A tryptophan near the C-terminus, neighbored by a loop rich in basic residues and a largely polar helix, marked the binding site on the target, the Thoeris protein ThsB TIR-like domain-containing protein from a Poribacteria bacterium. All structures and binding outcomes described here were computed, and none was measured.

Target sequence: MAKVKVFLSFEFDKDRELQPNFYAQAKKYSDYEIKDYSLKETLRPDDNSWFKEAKKQILLSDIVIIVLGQDTHNAPGVKKEVAFANQEGKPMFQTRPQKRTSGAVPGAGDEIKWDWKQIDAKISECLKK

Starting minibinder of 92 residues: QDIEITSAEFDDGYLFFSVKLLASKGEYVEYVVVVRASKDNTLSELEERFVDLLTSFVEGIDDDKITEKQLNELAKQFKEAVKSVGFIPKPN

Computed backbone of the complex, before any changes:
């Protein structure tokens, strides 16, 4: 249906498997055609070009979604991505899978459960602008 | 059978699974789980990742829990599913 370009932000070393799960589930459950604008798995947070590419992808995206995993609120890469998204006025929210205990990331918007009804509702809310 | 891997696919370094589970409220619920896999992974490592991911999605549904009996059955099906898509894990 409507295309939505999503940048997914997560703690790379601990939670990188959530990225393919998010997009595979989006394909099955979302009312939107979700397009993956996240960083490619081959880029690491300690790569010299990492943040330059992250900024590029955030700028191209419609929405930034933070996945709250094991220690996401302490992840330096996530903090930088959130700060940049806020600087550029990108819509942003956070989603939490079951059994994940990270604190919410300050400044990253509303926290919702990893539930496709709630995710679609939040996307709809973000896109109204 | 209360739990079933209904499909499996291997594509570009990822194992894709559909899992059907009878929820505690009597409705069947289907879960999509994706596990990153390479020739450097043992079957045990992949199974552990699969279970961890599945349990992080299942328990977002009210009162549902995966029982130990369901986990044991799932382990048997996981081995068969990986074999069925032609993925060959690293030996123990």

In the starting model, binder strand 3 ran along the target helix bearing E17, P20, N21 and K28, while binder helix 1 reached target Q98, K99 and W114. Each design was built on the best one so far, termed the reference, and compared with it.

E30D+F57H replaced a strand 3 glutamate that paired with target K28 and a helix 1 phenylalanine that rested against target L18, N21 and W114. With these replacements, the binder was predicted to bind far less tightly. No reliable complex emerged. A shortened acid or a polar ring at a partly hydrophobic contact could each have been responsible.

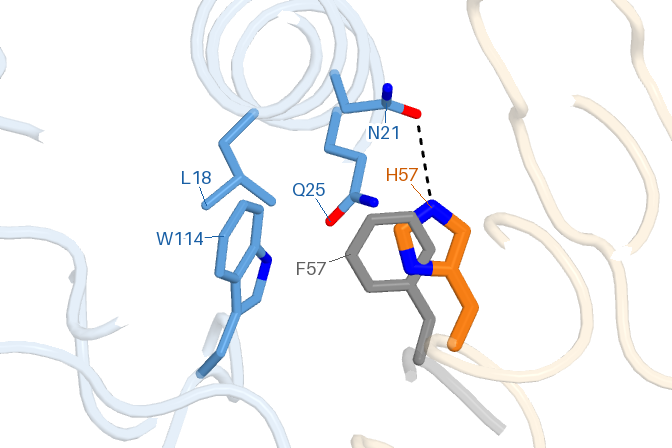
F57H is shown near target L18, N21, Q25 and W114, with the old side chain gray, the new one orange and target residues blue. In every panel, a dashed line is a polar contact in that particular model; the discussion ignores those that don't recur across predictions.

Y14K+V34S altered two binder residues touching target P20: Y14 on strand 2, which also hydrogen-bonded to target E41, and V34 on strand 3, which also met target N21. The predicted effect on binding was essentially nil, and the reference stood. Both new residues touched target P20, and S34 kept the backbone hydrogen bond to target N21. The tyrosine's hydrogen bond disappeared, perhaps offset by added contacts from binder R36.

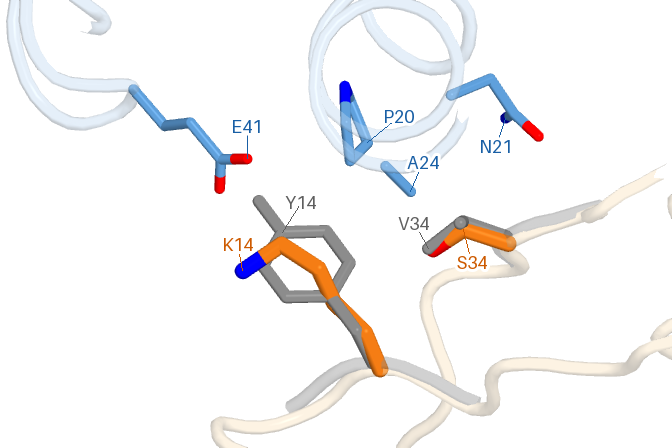
Y14K+V34S is shown with target P20, N21, A24 and E41.

R36P removed a strand 3 arginine that lay against target R16 and E17 and formed a salt bridge with target E41. It pushed predicted binding sharply downward. The binder could not be placed with confidence, plausibly because proline lacks an amide hydrogen and distorts strands.

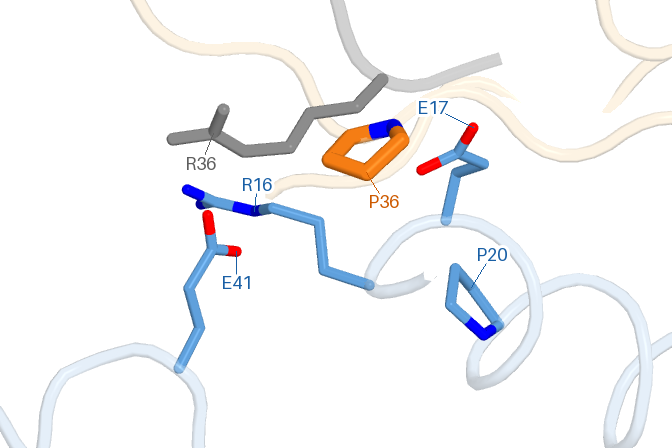
R36P is shown with target R16, E17, P20 and E41.

V33Y+V34R enlarged adjacent strand 3 valines, the first grazing target N21 and the second seated on target P20 and N21. Relative to the reference, the pair made a far poorer predicted binder. No dependable pose was found. Crowding against the target helix was a likely cause, though neither replacement was isolated.

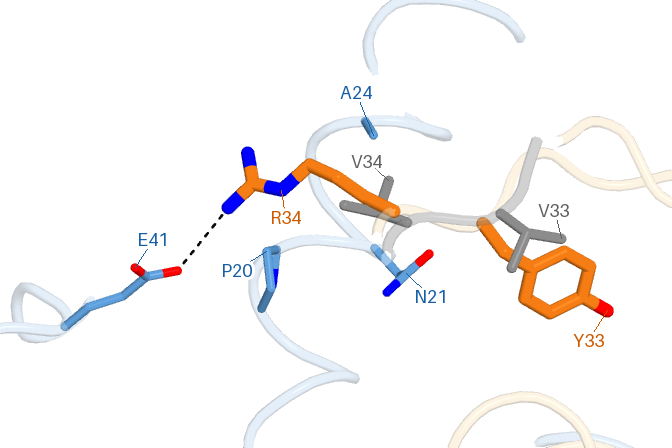
V33Y+V34R is shown with target P20, N21, A24 and E41.

E30Y+V35N changed the binder's salt-bridge partner for target K28 and a strand 3 valine that only brushed target E17. These replacements greatly weakened modelled binding. The arrangement of the complex became uncertain, possibly through loss of the charge pair or asparagine's low preference for strands.

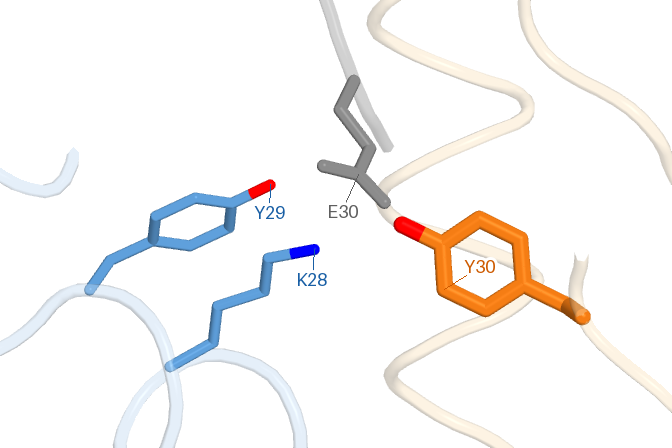
E30Y is overlaid on the earlier design's pose beside target K28 and Y29.

Y28F removed the hydroxyl from a binder tyrosine on strand 3 that had no persistent target contact. With Y28F, the binder was predicted to bind more tightly, and this design became the reference. The phenylalanine made no lasting contact either, so the interface did not explain the gain.

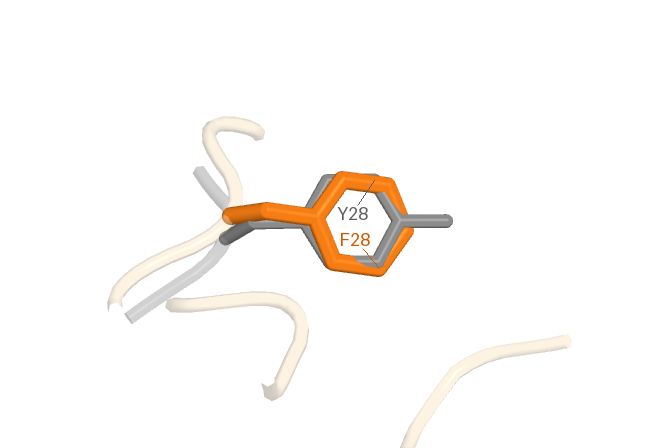
Y28F is shown with no target residue close enough to draw.

R36P was then applied to the new reference, in which the arginine still touched target E17 and paired with target E41. Its computed effect was a large reduction in binding. Again no reliable complex formed, consistent with proline disrupting the strand and its backbone hydrogen bond to target E17.

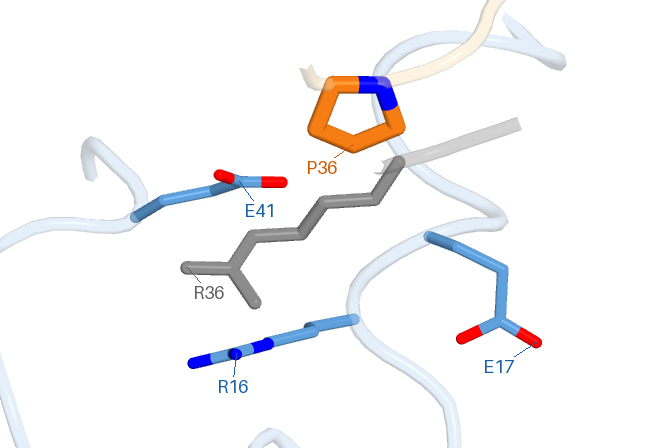
R36P is shown with target R16, E17 and E41.

L53E+E59Y altered helix 1, where L53 lightly touched target E17, L18, N21 and R100, and E59 grazed target Q98. The pair drove predicted binding steeply down. No trustworthy pose showed why, although an acid at binder position 53 might have been repelled by target E17.

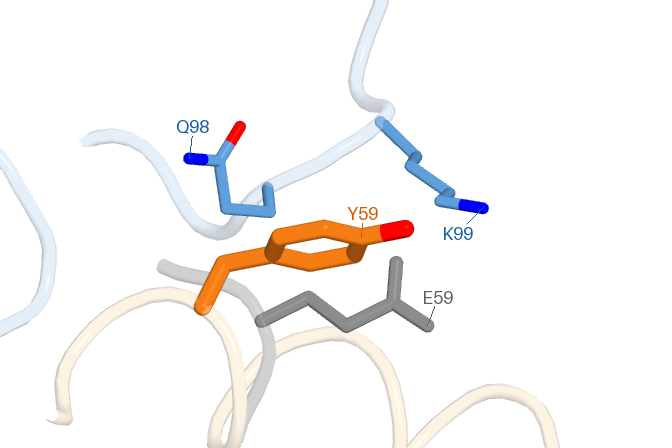
E59Y is overlaid on the earlier design's pose beside target Q98 and K99.

V34E+E59Q replaced the valine on target P20 and N21 and neutralized the glutamate near target Q98. Compared with the reference, this was a much poorer binder in the prediction. Its placement was unresolved, perhaps because a longer, charged side chain fitted badly against the target proline.

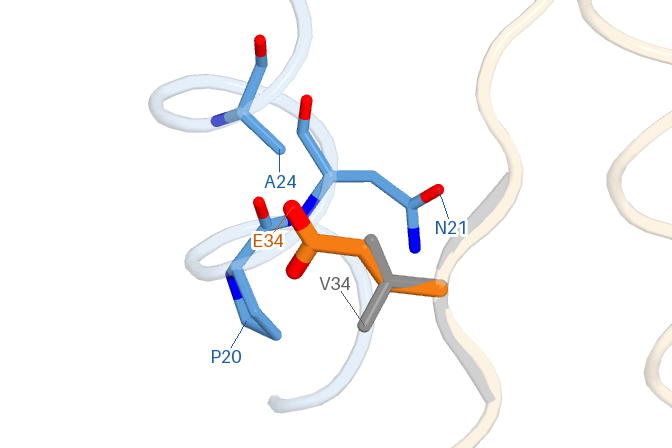
V34E is overlaid on the earlier design's pose beside target P20, N21 and A24.

D52Y+S56F put aromatic rings on helix 1, where D52 had paired with target R100 and S56 had shared a backbone hydrogen bond with target Q98. Predicted binding was left about as it was, and neither replacement was kept. Binder F56 lay against target L18, P97 and R100, while Y52 only skimmed target K14 and R100. Backbone hydrogen bonds were gained at binder G60 and lost at binder V32, suggesting a trade between helix and strand.

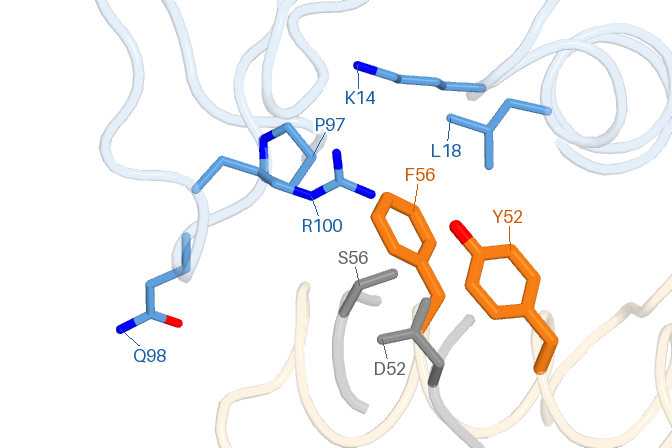
D52Y+S56F is shown with target K14, L18, P97, Q98 and R100.

V34L lengthened the strand 3 side chain facing target P20 and N21. With leucine there, the binder was expected to bind far less tightly. No convincing pose remained. Because the residue stayed hydrophobic, size or shape was the probable cause.

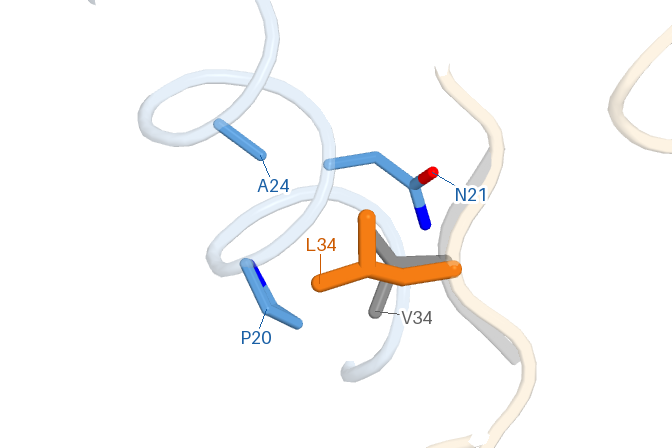
V34L is shown with target P20, N21 and A24.

V34L+D52Y combined that replacement beside target P20 with removal of the aspartate paired with target R100. The effect on modelled binding was a severe reduction. The complex was again poorly defined, and V34L, having done as much alone, was probably sufficient.

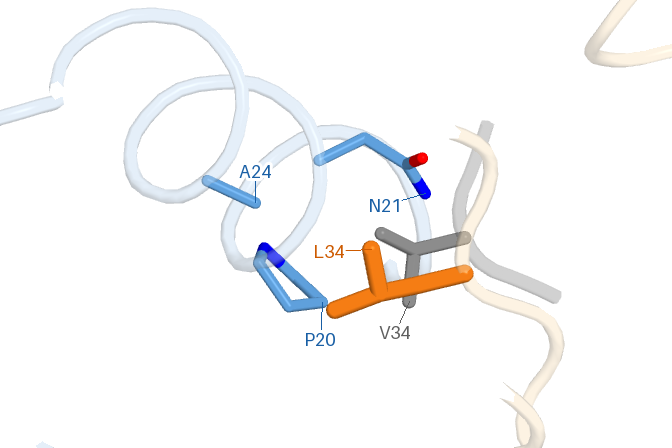
V34L from this pair is shown with target P20, N21 and A24.

R36K+D52P changed the binder's salt-bridge partners for target E41 and R100, respectively. The combination moved predicted binding downward. Binder K36 retained the bridge to target E41 but lost contact with target E17, P52 made no stable contact, and binder E30 and V32 lost backbone hydrogen bonds to target Y29. These losses, or proline strain in helix 1, may have outweighed new packing by binder I61.

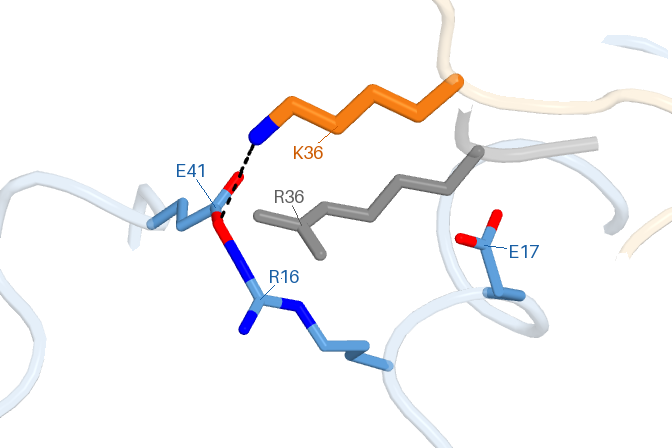
R36K is shown with target R16, E17 and E41.

V34I added a single carbon to the side chain resting on target P20 and N21. Relative to the reference, it yielded a far poorer predicted binder. No reliable pose was obtained. Since isoleucine shares valine's branching and preference for strands, the result pointed to a tight limit on space.

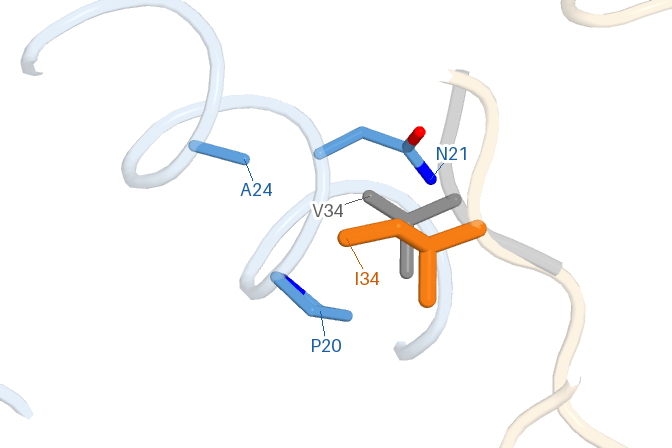
V34I is shown with target P20, N21 and A24.

R36D reversed the charge of the residue that touched target E17, paired with target E41 and sat near the like-charged target R16. The replacement weakened computed binding. Binder D36 formed a salt bridge with target R16 instead and still contacted target E17, but binder V32 and S56 each lost a backbone hydrogen bond. The new charge pair apparently did not repay the losses.

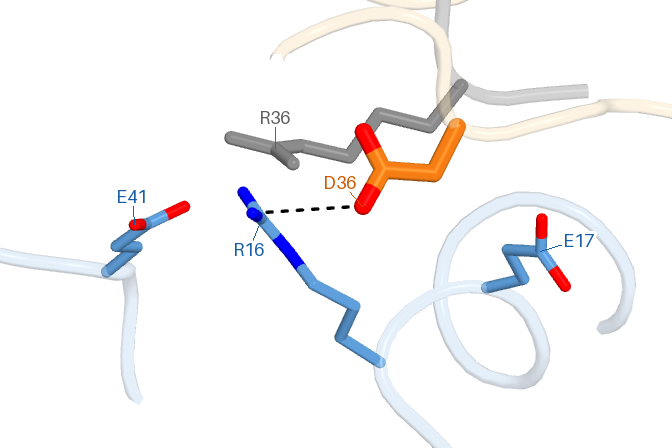
R36D is shown with target R16, E17 and E41.

R36Q+E45Q neutralized the same partner of target E41, along with a helix 1 glutamate that lacked regular target contact. With both glutamines, the binder was predicted to bind less tightly. Binder Q36 kept its packing and backbone hydrogen bond with target E17, so the uncompensated loss of the salt bridge was a possible cause, although E45Q could have contributed.

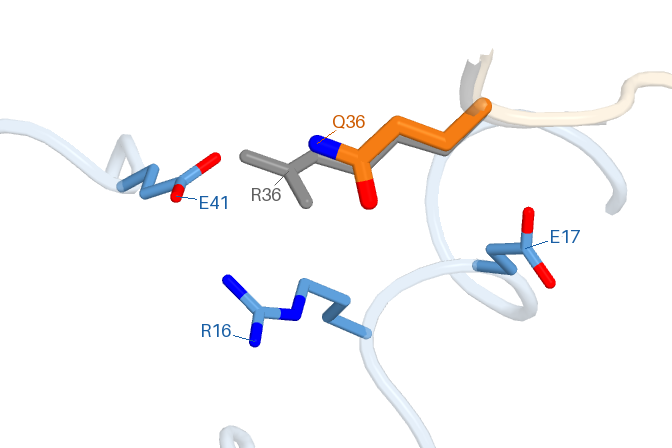
R36Q is shown with target R16, E17 and E41.

R36I+G60S replaced that arginine beside target E17 and E41, and a helix 1 glycine that scarcely reached target Q98 and K113. The predicted effect was a large improvement in binding, and the design became the reference. Binder I36 packed against target R16 and E17 and kept the backbone hydrogen bond, while S60 hydrogen-bonded to the backbone of target Q98 and touched target W114. Binder I61 also met target W114, and binder D63 paired with target K113. Relief of charge repulsion by a strand-favoring residue and closer seating of the helix were both plausible, but could not be separated.

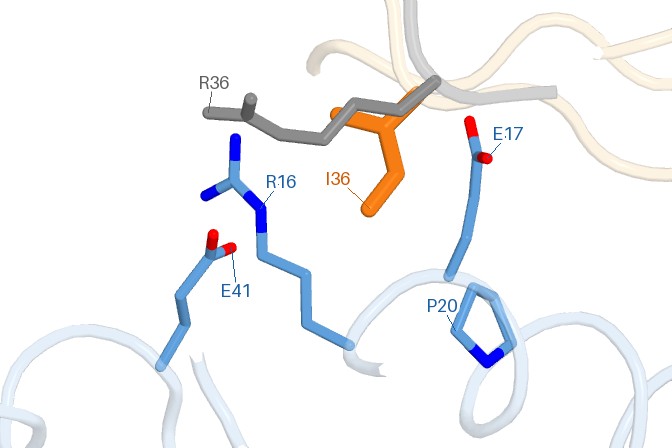
R36I is shown with target R16, E17, P20 and E41.

D11E+D52F changed a strand 1 aspartate without sustained target contact and the helix 1 aspartate paired with target R100. The pair pushed predicted binding upward and was carried into the reference. Binder F52 lay against target K99 and R100, binder S56 gained a hydrogen bond to target R100, and E11 remained uninvolved. Packing of the ring along the long basic side chains may have outweighed the lost salt bridge, though D52F was not tested alone.

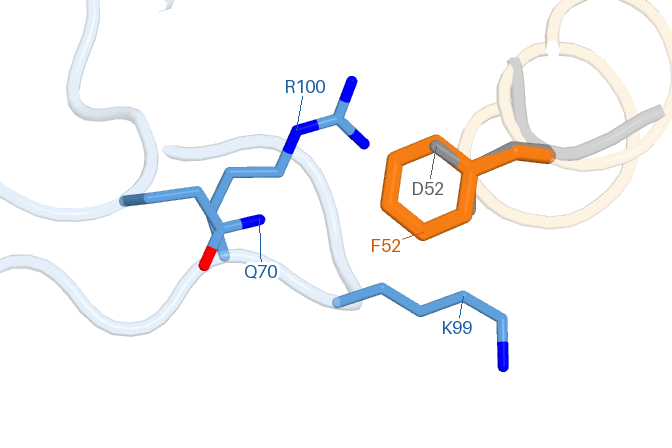
D52F is shown with target Q70, K99 and R100.

L53R+S60L replaced two helix 1 residues, the leucine now resting on target E17 and the serine engaging target Q98 and W114. Against the reference, the result was a far poorer predicted binder, and it was not kept. Binder R53 touched target N21 and hydrogen-bonded to target Q98, while L60 met target P97, Q98 and K99 without the serine's hydrogen bond or tryptophan contact. Binder F52 left target K99 and R100, suggesting that the bulkier residues had shifted the helix.

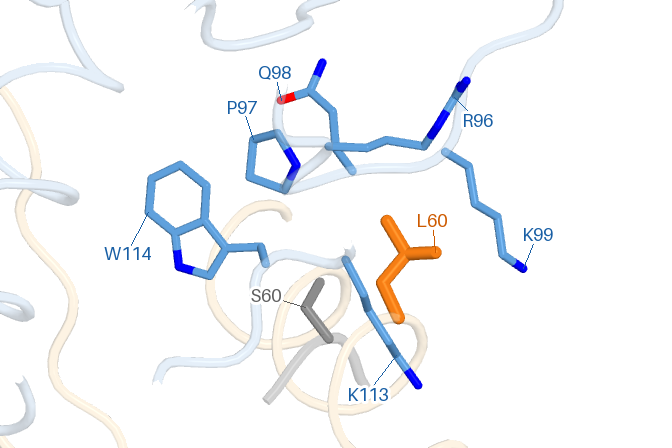
S60L is shown with target P97, Q98, K99 and W114 among its neighbors.

The best design overall carried D11E+Y28F+R36I+D52F+G60S. It was predicted to bind far better than the starting design, and its interface was modelled with confidence.

Final sequence: QDIEITSAEFEDGYLFFSVKLLASKGEFVEYVVVVIASKDNTLSELEERFVFLLTSFVESIDDDKITEKQLNELAKQFKEAVKSVGFIPKPN

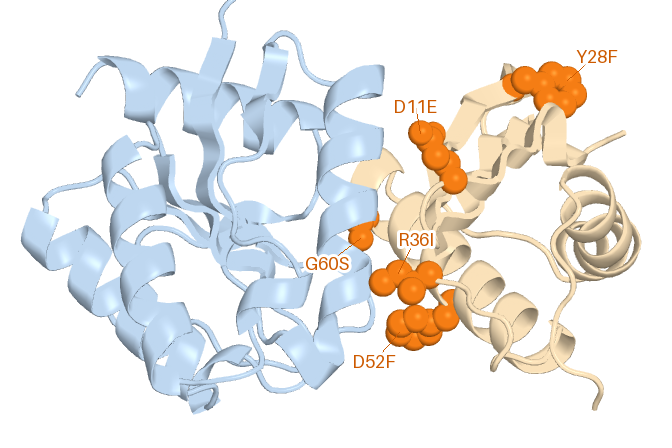
The whole final complex is shown with the target pale blue, the binder pale orange and side chains that differ from the start as orange spheres.

The predictions favored a binder strand held to the target helix by backbone hydrogen bonds from positions 30, 32, 34 and 36, with a glutamate at 30 facing target K28. Binder position 34 needed a small side chain: valine fitted, and serine was tolerated alongside Y14K. Isoleucine at 36 was favored together with serine at 60, whose small hydroxyl-bearing side chain reached the backbone of target Q98. Elsewhere, the preferred binder placed an aromatic F52 against target K99 and R100, hydrophobic F57 and I61 against target W114, and the complementary charges of R49, E59 and D63 opposite target E17, K99 and K113, respectively. Phenylalanine at binder position 28 helped without an evident contact.

The predictions disfavored every residue larger than valine tried at binder position 34, as well as proline or aspartate at 36. On the weaker evidence of paired replacements, they also argued against altering binder E30 or F57, or introducing proline at 52, a charge at 53 or a bulky side chain at 60.